# Mutating a minibinder against a galectin

The target is a galectin from Neoheterodontei.

Target sequence: MGTHRQRLYHSSTVLTHPTPTTMVKVIESPEVPFVHFMDTDWIQRIYIKGKAPAGGSRFTVYLQRGSESEPDEVAFVFDARFNFGECHKKIVTNHKREGNWGSEEDGDCPFPFEEEQDFKIKIVVEDDSFKVYVNGEKLLEYEQKLSMKTINCIRIENDVVLDQVKLK

Starting binder sequence: PRYREMSPAARARVALRYALLREYRANKRQGGSPAINRALARAILYLRRRNPDNFDFDWDDDILEQ

Here is the predicted structure of the unmutated complex.
């Protein structure tokens, strides 16, 4: 299979597809807190490359309506807690509807982050779920209790340094 | 399925994948044996192939680079 060998998974009768037209937005080395409005009509994947500094407490990704720090609508929050309150190396997920947080989900997955180590987070937006991958491995899946189509902003904040945010 | 809804064996396999990945990254970071790194990478790839839902085809950067 060709000289560029499809990253080693394509068959030989390839099956060279026409490249589909793909919308991509890339933000390099953004400041934290990161606040970015996005058109959720076309976004199906969110990629975050960064690093959690030594001594940090947590970092948080919000998919929300509007840019406020206390929004009324959050489709998905992903909170990586190294040490925060009673949490030690726990991933906490939730949603917020009409100003009310749902039930937190914590401790139900391995903690994939290490201090001072680069990471890659991928959030796959499916029809009724968010799937989260970290460093190429599936970490968790969260049911969309509030549709991704009702939100228009990503916020990333707290103890994290960002190398890249990509919306695809 | 949700991690909490997995069987104990399925959860153990997820934990094993993350432990192997952590060891691989630590060994590469420390300049460890290439043979050990290849063995760890093969184990990780084996587990990924047996659980295709845990593998993402459009992931641009794979930390298991040779």
């Amino acid at each position: 299979m060709g000289t560029h060998r499809q990253r080693l998974y394509h068959s030989s009768t390839v099956l060279t597809h026409p490249t589909p037209t793909t919308m991509v937005k890339v933000i390099e080395s953004p400041e934290v807190p990161f606040v970015h409005f996005m058109d959720t009509d076309w976004i199906q994947r969110i990629y975050i490359k960064g690093k959690a500094p030594a001594g940090g407490s947590r970092f948080t990704v919000y998919l929300q309506r509007g840019s406020e720090s206390e929004p009324d609508e959050v489709a998905f929050v992903f909170d990586a807690r190294f040490n925060f309150g009673e949490c030690h190396k726990k991933i906490v997920t939730n949603h917020k509807r009409e100003g009310n947080w749902g039930s937190e989900e914590d401790g139900d997955c391995p903690f994939p982050f290490e201090e001072e180590q680069d990471f890659k987070i991928k959030i796959v937006v499916e029809d009724d779920s968010f799937k989260v991958y970290v460093n190429g491995e599936k970490l968790l899946e969260y049911e969309q209790k509030l549709s991704m189509k009702t939100i228009n902003c990503i916020r990333i904040e707290n103890d994290v340094v960002l190398d890249q945010v990509k919306l695809k | 399925p949700r991690y909490r809804e997995m069987s104990p064996a399925a959860r153990a396999r997820v934990a094993l994948r993350y432990a192997l990945l952590r060891e691989y990254r630590a060994n590469k970071r420390q300049g460890g044996s290439p043979a050990i790194n290849r063995a760890l990478a093969r184990a990780i790839l084996y587990l990924r192939r047996r659980n295709p839902d845990n593998f993402d085809f459009d992931w641009d950067d794979d930390i298991l680079e040779q």

All structures and binding effects described here were inferred by computation, not observed in experiments.

Design 1. The binder received glutamate in place of Arg17 and tyrosine in place of Arg29. Arg17 had formed a salt bridge with target Glu137, while Arg29 had packed against and hydrogen-bonded to target Gln117. The modelled interaction got weaker, and the starting binder remained the current lead. No reliable pose emerged. Repulsion between the new glutamate and Glu137 was plausible, although either mutation could have been responsible.

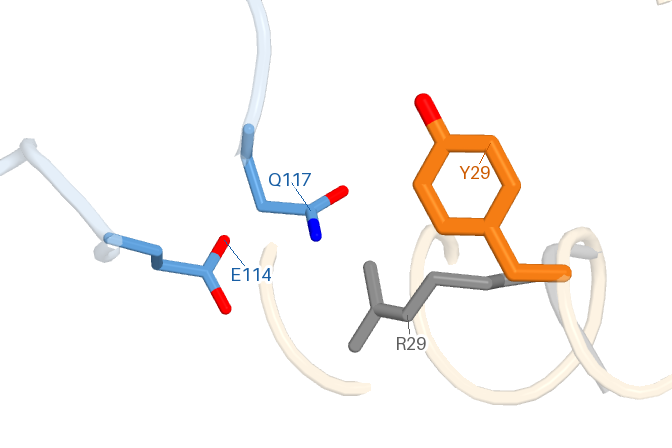
Tyrosine in place of Arg29, overlaid on the earlier pose near target Glu114 and Gln117, with the old side chain gray, the new one orange and target residues blue. The close-ups each come from a single predicted structure, whose polar contacts are dashed; the text counts only contacts that most of the models share.

Design 2. Tryptophan went in place of Asp56, a binder loop residue that lay against target Lys122 and Tyr133 and paired with the lysine's charge. This was predicted to impair binding and was discarded. The binder could not be placed with confidence, perhaps because the large ring did not fit where a short side chain had sat.

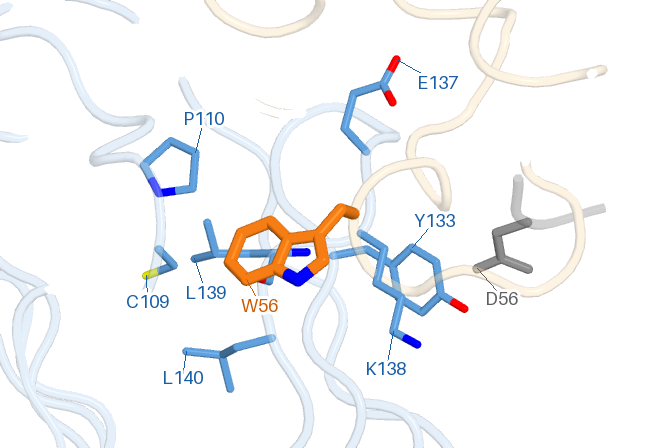
Tryptophan in place of Asp56, overlaid on the earlier pose, with target Tyr133, Glu137 and Lys138.

Design 3. Lysine was put in place of binder Asp58, a loop residue with salt bridges to target Arg45 and Lys122 and a hydrogen bond to Tyr47. Predicted binding was essentially unchanged, and the current lead stood. The lysine made no lasting contact with the target. Its flexibility may have let it avoid the positive charges, and the aspartate's bonds appeared dispensable in this design.

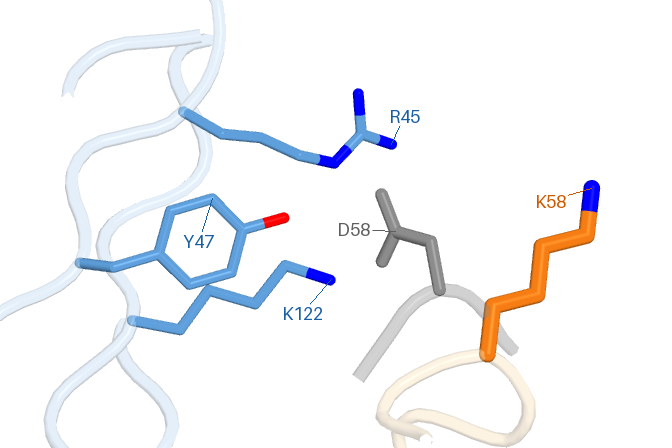
Lysine in place of Asp58, with target Arg45, Tyr47 and Lys122.

Design 4. This design had arginine in place of Tyr18, on the binder's first helix. The tyrosine had rested on target Pro110, Pro112, Glu137 and Leu139 and hydrogen-bonded to the backbone of Glu137 and Lys138. The mutation was computed to be unfavorable and was dropped. The pose became uncertain, probably because a flexible, charged side chain was a poor substitute for a ring on this largely nonpolar patch.

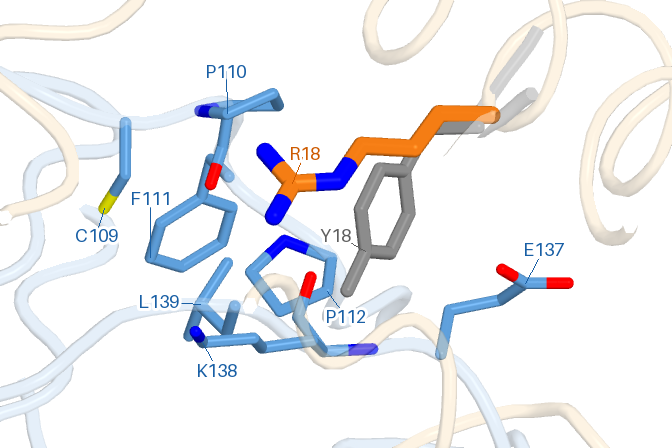
Arginine in place of Tyr18, overlaid on the earlier pose, with target Pro110, Pro112 and Leu139.

Design 5. Leucine went in place of both Arg22 and Arg48 of the binder. Arg22 had leaned on target Glu114, and Arg48, on the second helix, had formed a salt bridge with target Glu137. The pair was expected to hurt binding, so neither was kept. No dependable pose was found. Removing positive charge from an acidic surface was a likely cause, though the mutations' effects could not be separated.

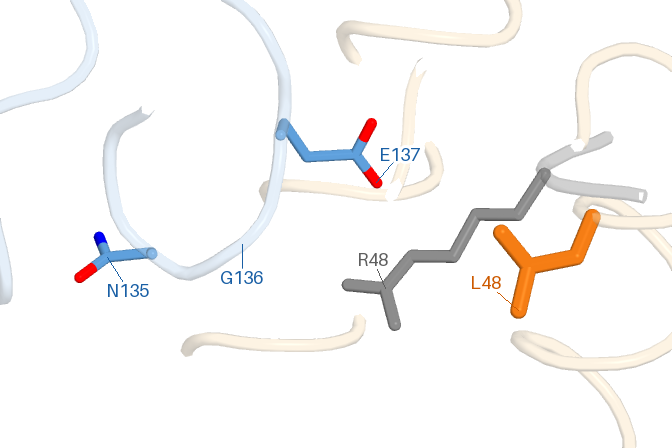
Leucine in place of Arg48, with target Asn135, Gly136 and Glu137.

Design 6. The only mutation was glutamate in place of binder Arg48, the second-helix partner of target Glu137. The modelled interaction weakened, and the arginine stayed. With the binder's placement unresolved, the reason could only be inferred: an attraction to Glu137 had probably become a repulsion.

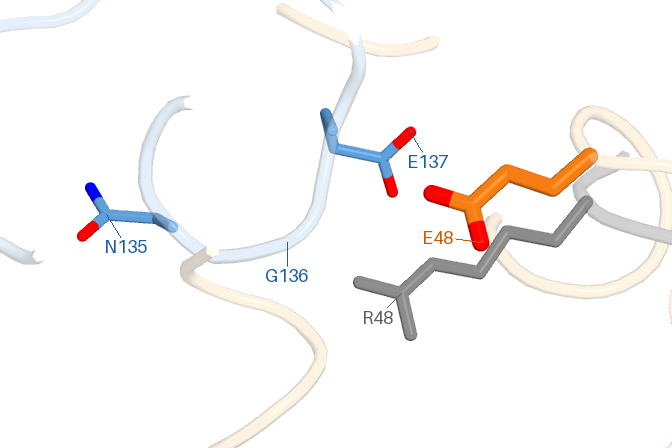
Glutamate in place of Arg48, overlaid on the earlier pose, with target Asn135, Gly136 and Glu137.

Design 7. In the binder's N-terminal loop, glutamine was put in place of both Arg2 and Arg4. Arg2 had paired with target Glu105, while Arg4 had held target Asp108 through packing, a salt bridge and a backbone hydrogen bond. Together the mutations were predicted to impair binding and were set aside. The model gave no trustworthy pose. Glutamine is polar but neutral, so this acidic target loop may have needed some positive charge opposite it.

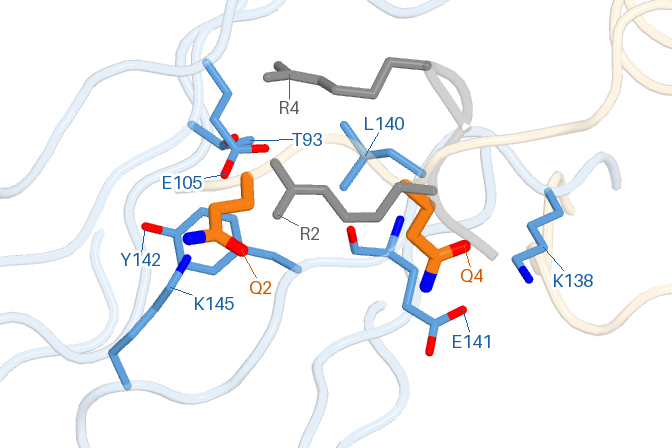
Glutamine in place of Arg2 and Arg4, overlaid on the earlier pose, with target Glu105, Glu141 and Tyr142.

Design 8. The binder took methionine in place of Arg17, the first-helix partner of target Glu137, and tryptophan in place of Asn54, which only grazed target Tyr133 and Gly136 through Lys138. The combination was computed to be unfavorable, leaving the current lead unchanged. Its binding position was uncertain. The lost charge, the added bulk or both could have been the cause.

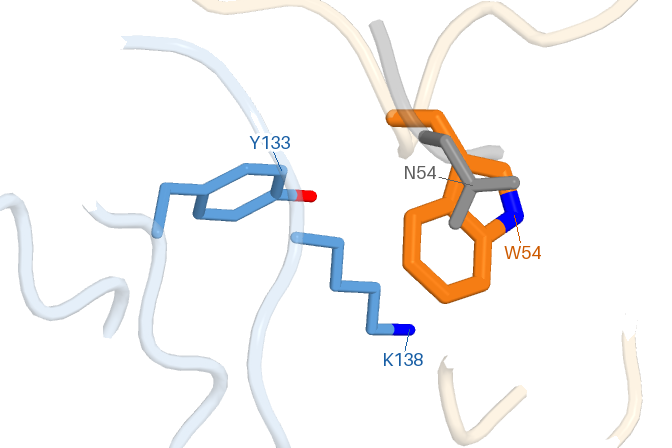
Tryptophan in place of Asn54, with target Tyr133 and Lys138.

Design 9. Phenylalanine went in place of binder Tyr18, which sat on target Pro110, Pro112, Glu137 and Leu139 and hydrogen-bonded to the target backbone. The modelled interaction got much stronger, and this design became the current lead. Phe18 kept the packing and extended it to target Lys138, while binder Arg17 gained a hydrogen bond to that residue's backbone. Together with design 4, this suggested that the nonpolar ring was what mattered. Without a hydroxyl to accommodate, it may have settled more snugly.

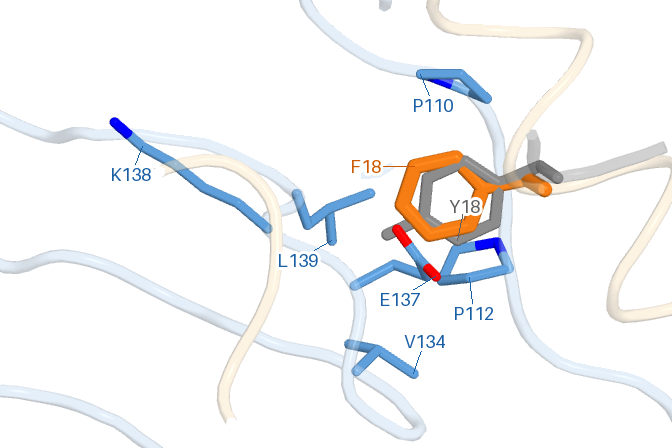
Phenylalanine in place of Tyr18, with target Pro110, Pro112, Glu137, Lys138 and Leu139.

Design 10. Lysine was put in place of binder Arg17, which now bonded to both target Glu137 and the Lys138 backbone. Alongside it came tryptophan in place of Phe55, which only brushed target Tyr133, Gly136 and Lys138. The pair was expected to hurt and was not adopted. Lys17 kept the salt bridge but not the backbone bond, and Trp55 packed on Gly136. Elsewhere, binder Arg29 lost target Gln117, and binder Arg25 approached the like charge of target Lys120. Charge alone may not have been enough at position 17, but the tryptophan could also have been responsible.

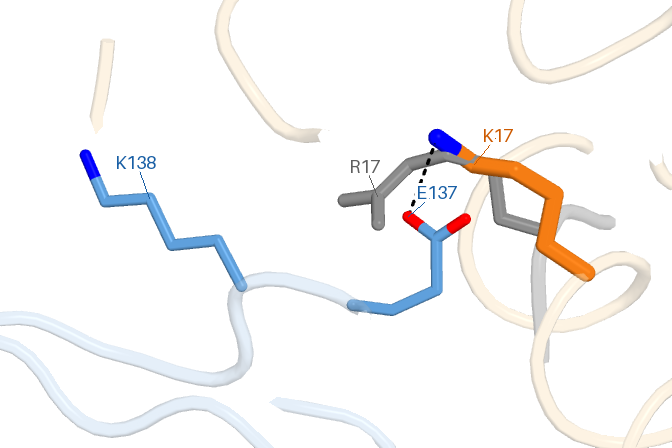
Lysine in place of Arg17, with target Glu137 and Lys138.

Design 11. This design carried histidine in place of binder Asp58, the partner of target Arg45, Tyr47 and Lys122. The mutation was predicted to impair binding, and aspartate was retained. His58 packed against and hydrogen-bonded to Lys122, but its position's salt bridges were gone, as was one between binder Asp61 and target Lys49. Since lysine had been tolerated here in the starting binder, lost negative charge was an incomplete explanation. The ring may have disturbed the surrounding loop.

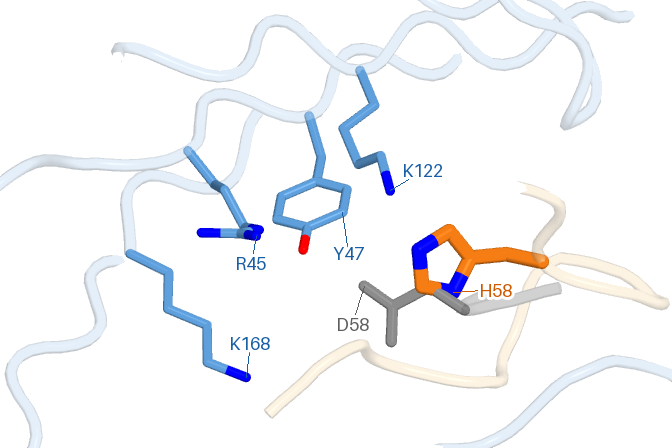
Histidine in place of Asp58, with target Arg45, Tyr47 and Lys122.

Design 12. Histidine went in place of binder Arg2, which in the current lead formed a salt bridge with target Asp108. The modelled interaction stayed about the same, so the mutation was not carried forward. His2 hydrogen-bonded to target Glu105 and packed on Tyr142, and the backbone of binder Asp53 bonded to target Tyr133. Binder Tyr3 and Arg4, however, lost their backbone bonds to Asp108. Gains and losses seemed to cancel.

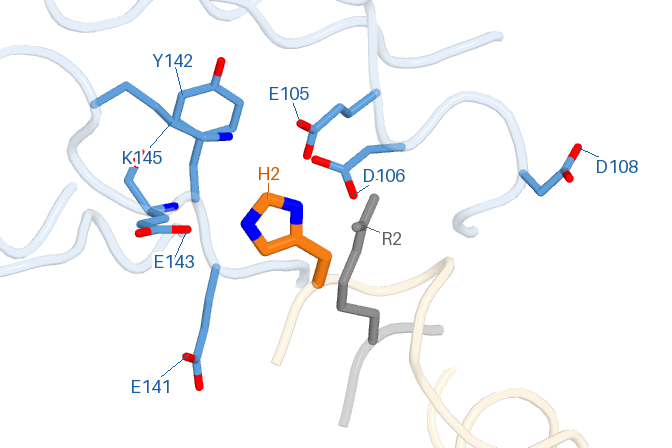
Histidine in place of Arg2, with target Glu105, Asp108 and Tyr142.

Design 13. The binder received valine in place of Leu21, which packed on target Asn135, and serine in place of Asp56, which lay against target Tyr133 and formed a salt bridge with Lys122. The pair was computed to be favorable, and both mutations entered the current lead. Val21 packed on target Glu137, as did binder Arg17. Ser56 hydrogen-bonded to Lys122, stayed against Tyr133 and made a backbone-to-backbone hydrogen bond with target Gly136. The smaller side chains may have allowed a closer approach, though neither could be credited alone.

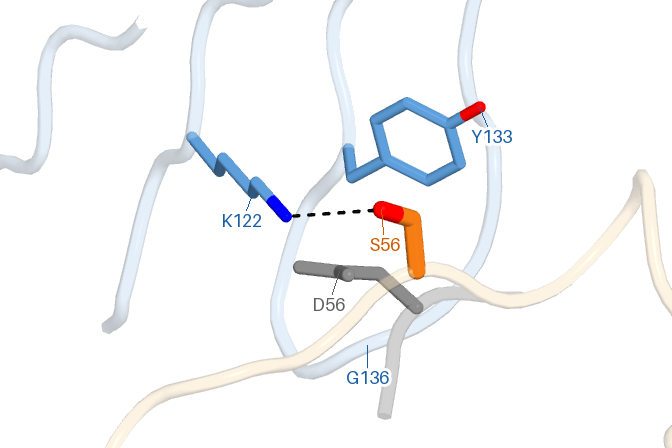
Serine in place of Asp56, with target Lys122, Tyr133 and Gly136.

Design 14. Leucine was put in place of binder Arg48, which bonded to target Glu137 and the Asn135 backbone, and tyrosine in place of binder Phe55, which skimmed target Tyr133 and Gly136. The modelled interaction got weaker, and both mutations were discarded. Leu48 made no stable contact. Tyr55 packed on Glu137, while binder Arg17 stopped doing so. Losing the bonds of Arg48 was a plausible cause, consistent with designs 5 and 6, but the tyrosine may have contributed.

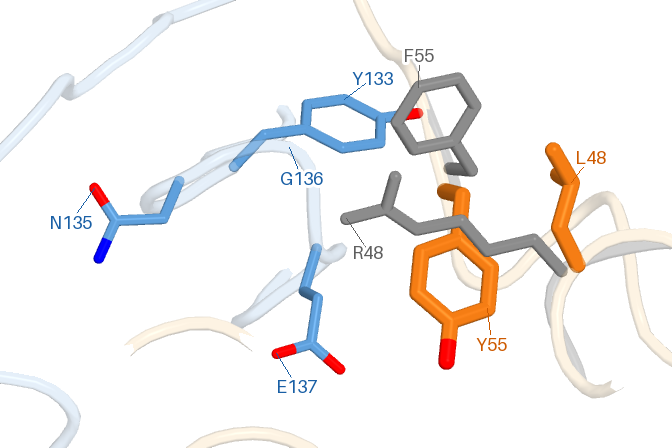
Leucine in place of Arg48 and tyrosine in place of Phe55, with target Tyr133, Asn135, Gly136 and Glu137.

Design 15. This design combined tyrosine in place of binder Arg4, which gripped target Asp106 and Asp108, with glutamine in place of binder Arg48, the partner of target Asn135 and Glu137. It was predicted to impair binding severely and was dropped. Tyr4 packed on both aspartates and hydrogen-bonded to target Lys90 and the Cys109 backbone, but Gln48 scarcely reached Glu137. The binder shifted, and its Arg17, Arg25 and Arg29 lost hydrogen bonds. The new contacts apparently could not replace charge pairing at these separate sites.

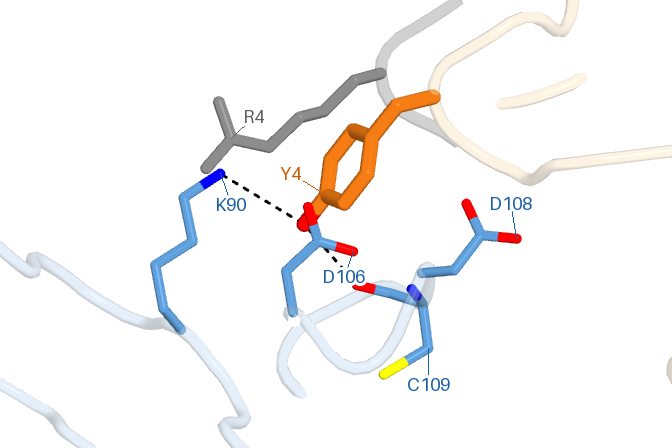
Tyrosine in place of Arg4, with the earlier binder overlaid on the new pose, beside target Lys90, Asp106, Asp108 and Cys109.

Design 16. Glycine went in place of binder Ser56, which touched target Lys122, Tyr133 and Gly136. The mutation was expected to hurt, and serine stayed. Gly56 kept none of these contacts, and the binder shifted, again losing hydrogen bonds from Arg17, Arg25 and Arg29. With no side chain and greater backbone freedom, glycine probably failed to steady the loop. Together with design 2, this pointed to a preference for a small polar side chain.

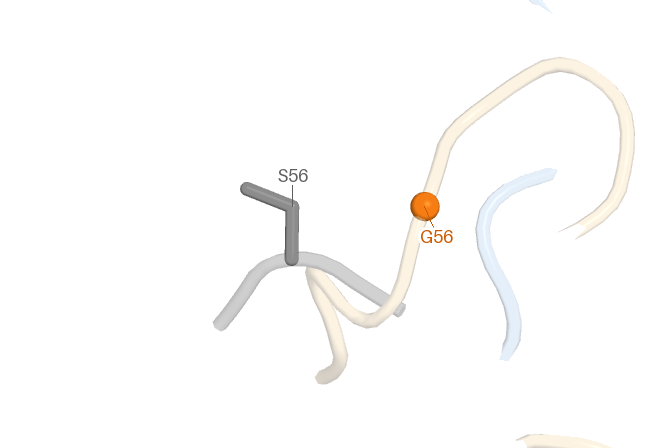
Glycine in place of Ser56, with the earlier binder overlaid on the new pose and no target residue near enough to draw.

Design 17. The binder took leucine in place of Phe57 and tyrosine in place of Ile63, both loop residues without persistent target contacts. The pair was computed to be neutral, and the current lead stood. Neither new side chain engaged the target, which probably explained the lack of effect.

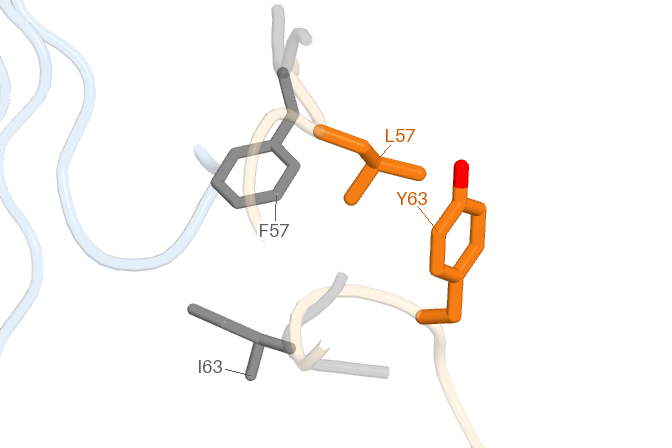
Leucine in place of Phe57 and tyrosine in place of Ile63, with the earlier binder overlaid on the new pose and no target residue near enough to draw.

Design 18. On the binder's first helix, alanine went in place of Arg25 and arginine in place of Ala26. Arg25 had packed on target Asn135 and hydrogen-bonded to the Asp118 backbone, whereas Ala26 had no regular contact. The pair was predicted to improve binding, giving a new current lead. Ala25 packed on target Gln117, and Arg26 formed a salt bridge with target Glu114. Farther away, binder Asp60 paired with target Lys166 and binder Asp61 packed on target Tyr47, while binder Trp59 left Tyr47 and Lys120. Moving the charge one position along the helix may have aimed it at a better partner, although the separate contributions were unknown.

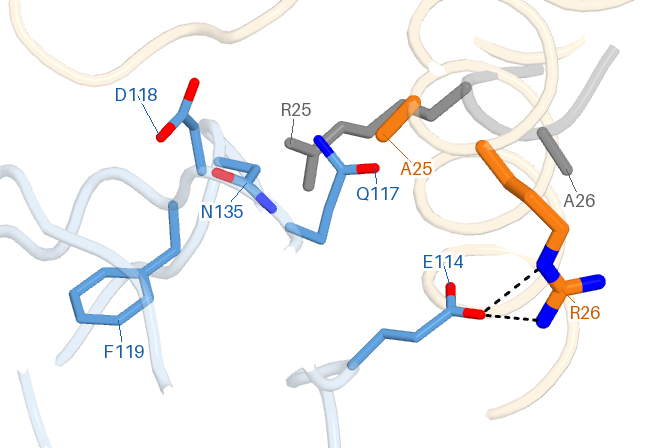
Alanine in place of Arg25 and arginine in place of Ala26, with target Glu114, Gln117, Asp118 and Asn135.

Design 19. Leucine was put in place of binder Ile63, which in the current lead now packed on target Asn135. The modelled interaction got much weaker, and isoleucine was kept. Leu63 still touched Asn135, but binder Arg2, Ala25 and Arg26 lost their contacts with target Glu105, Gln117 and Glu114, respectively. The local contacts did not explain so large an effect, especially as design 17 had tolerated tyrosine here in an earlier lead.

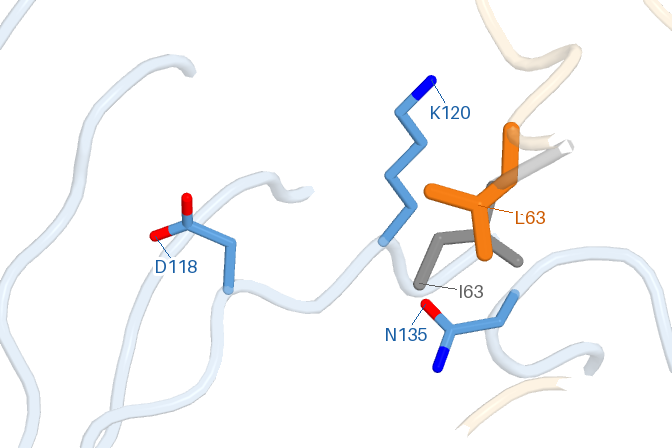
Leucine in place of Ile63, with target Asp118, Lys120 and Asn135.

The best binder overall was design 18, which carried Phe18, Val21, Ala25, Arg26 and Ser56. It had a confidently modelled interface and was predicted to bind far better than the starting binder.

Final binder sequence: PRYREMSPAARARVALRFALVREYARNKRQGGSPAINRALARAILYLRRRNPDNFSFDWDDDILEQ

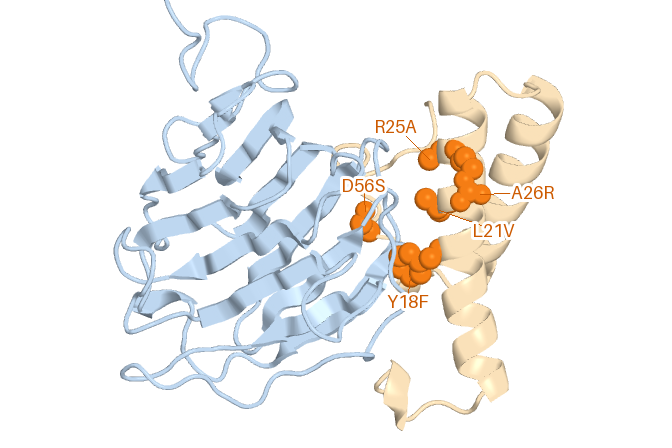
The final complex, with the target pale blue, the binder pale orange and side chains that differ from the start shown as orange spheres.

For this target, the predictions favored a nonpolar aromatic ring flanked by well-placed positive charges. Phenylalanine at binder position 18, lying on target Pro110, Pro112 and Leu139, gave the clearest gain, outperforming tyrosine, while arginine did worse. Binder Arg17 and Arg48 both paired with target Glu137, and every design that replaced either had weaker predicted binding, although only glutamate at position 48 was tested alone. Binder Arg2 and Arg4 met the acidic target loop around Glu105 and Asp108, with histidine tolerated at position 2. Binder Arg26 and Arg29 paired with target Glu114.

The predictions also favored compact side chains at binder positions 21, 25 and 56, each introduced as part of a pair: valine against target Asn135 and Glu137, alanine against Gln117, and serine against Tyr133 and Gly136. The binder's Asp58 and Asp60 complemented the basic target surface of Lys122, Lys166 and Lys168, though Asp58 did not appear essential. The changes to avoid, as modelled, were negative charge facing Glu137, loss of the arginines that reached it, tryptophan or glycine at position 56, histidine at position 58, and leucine in place of Ile63 once that residue had joined the interface.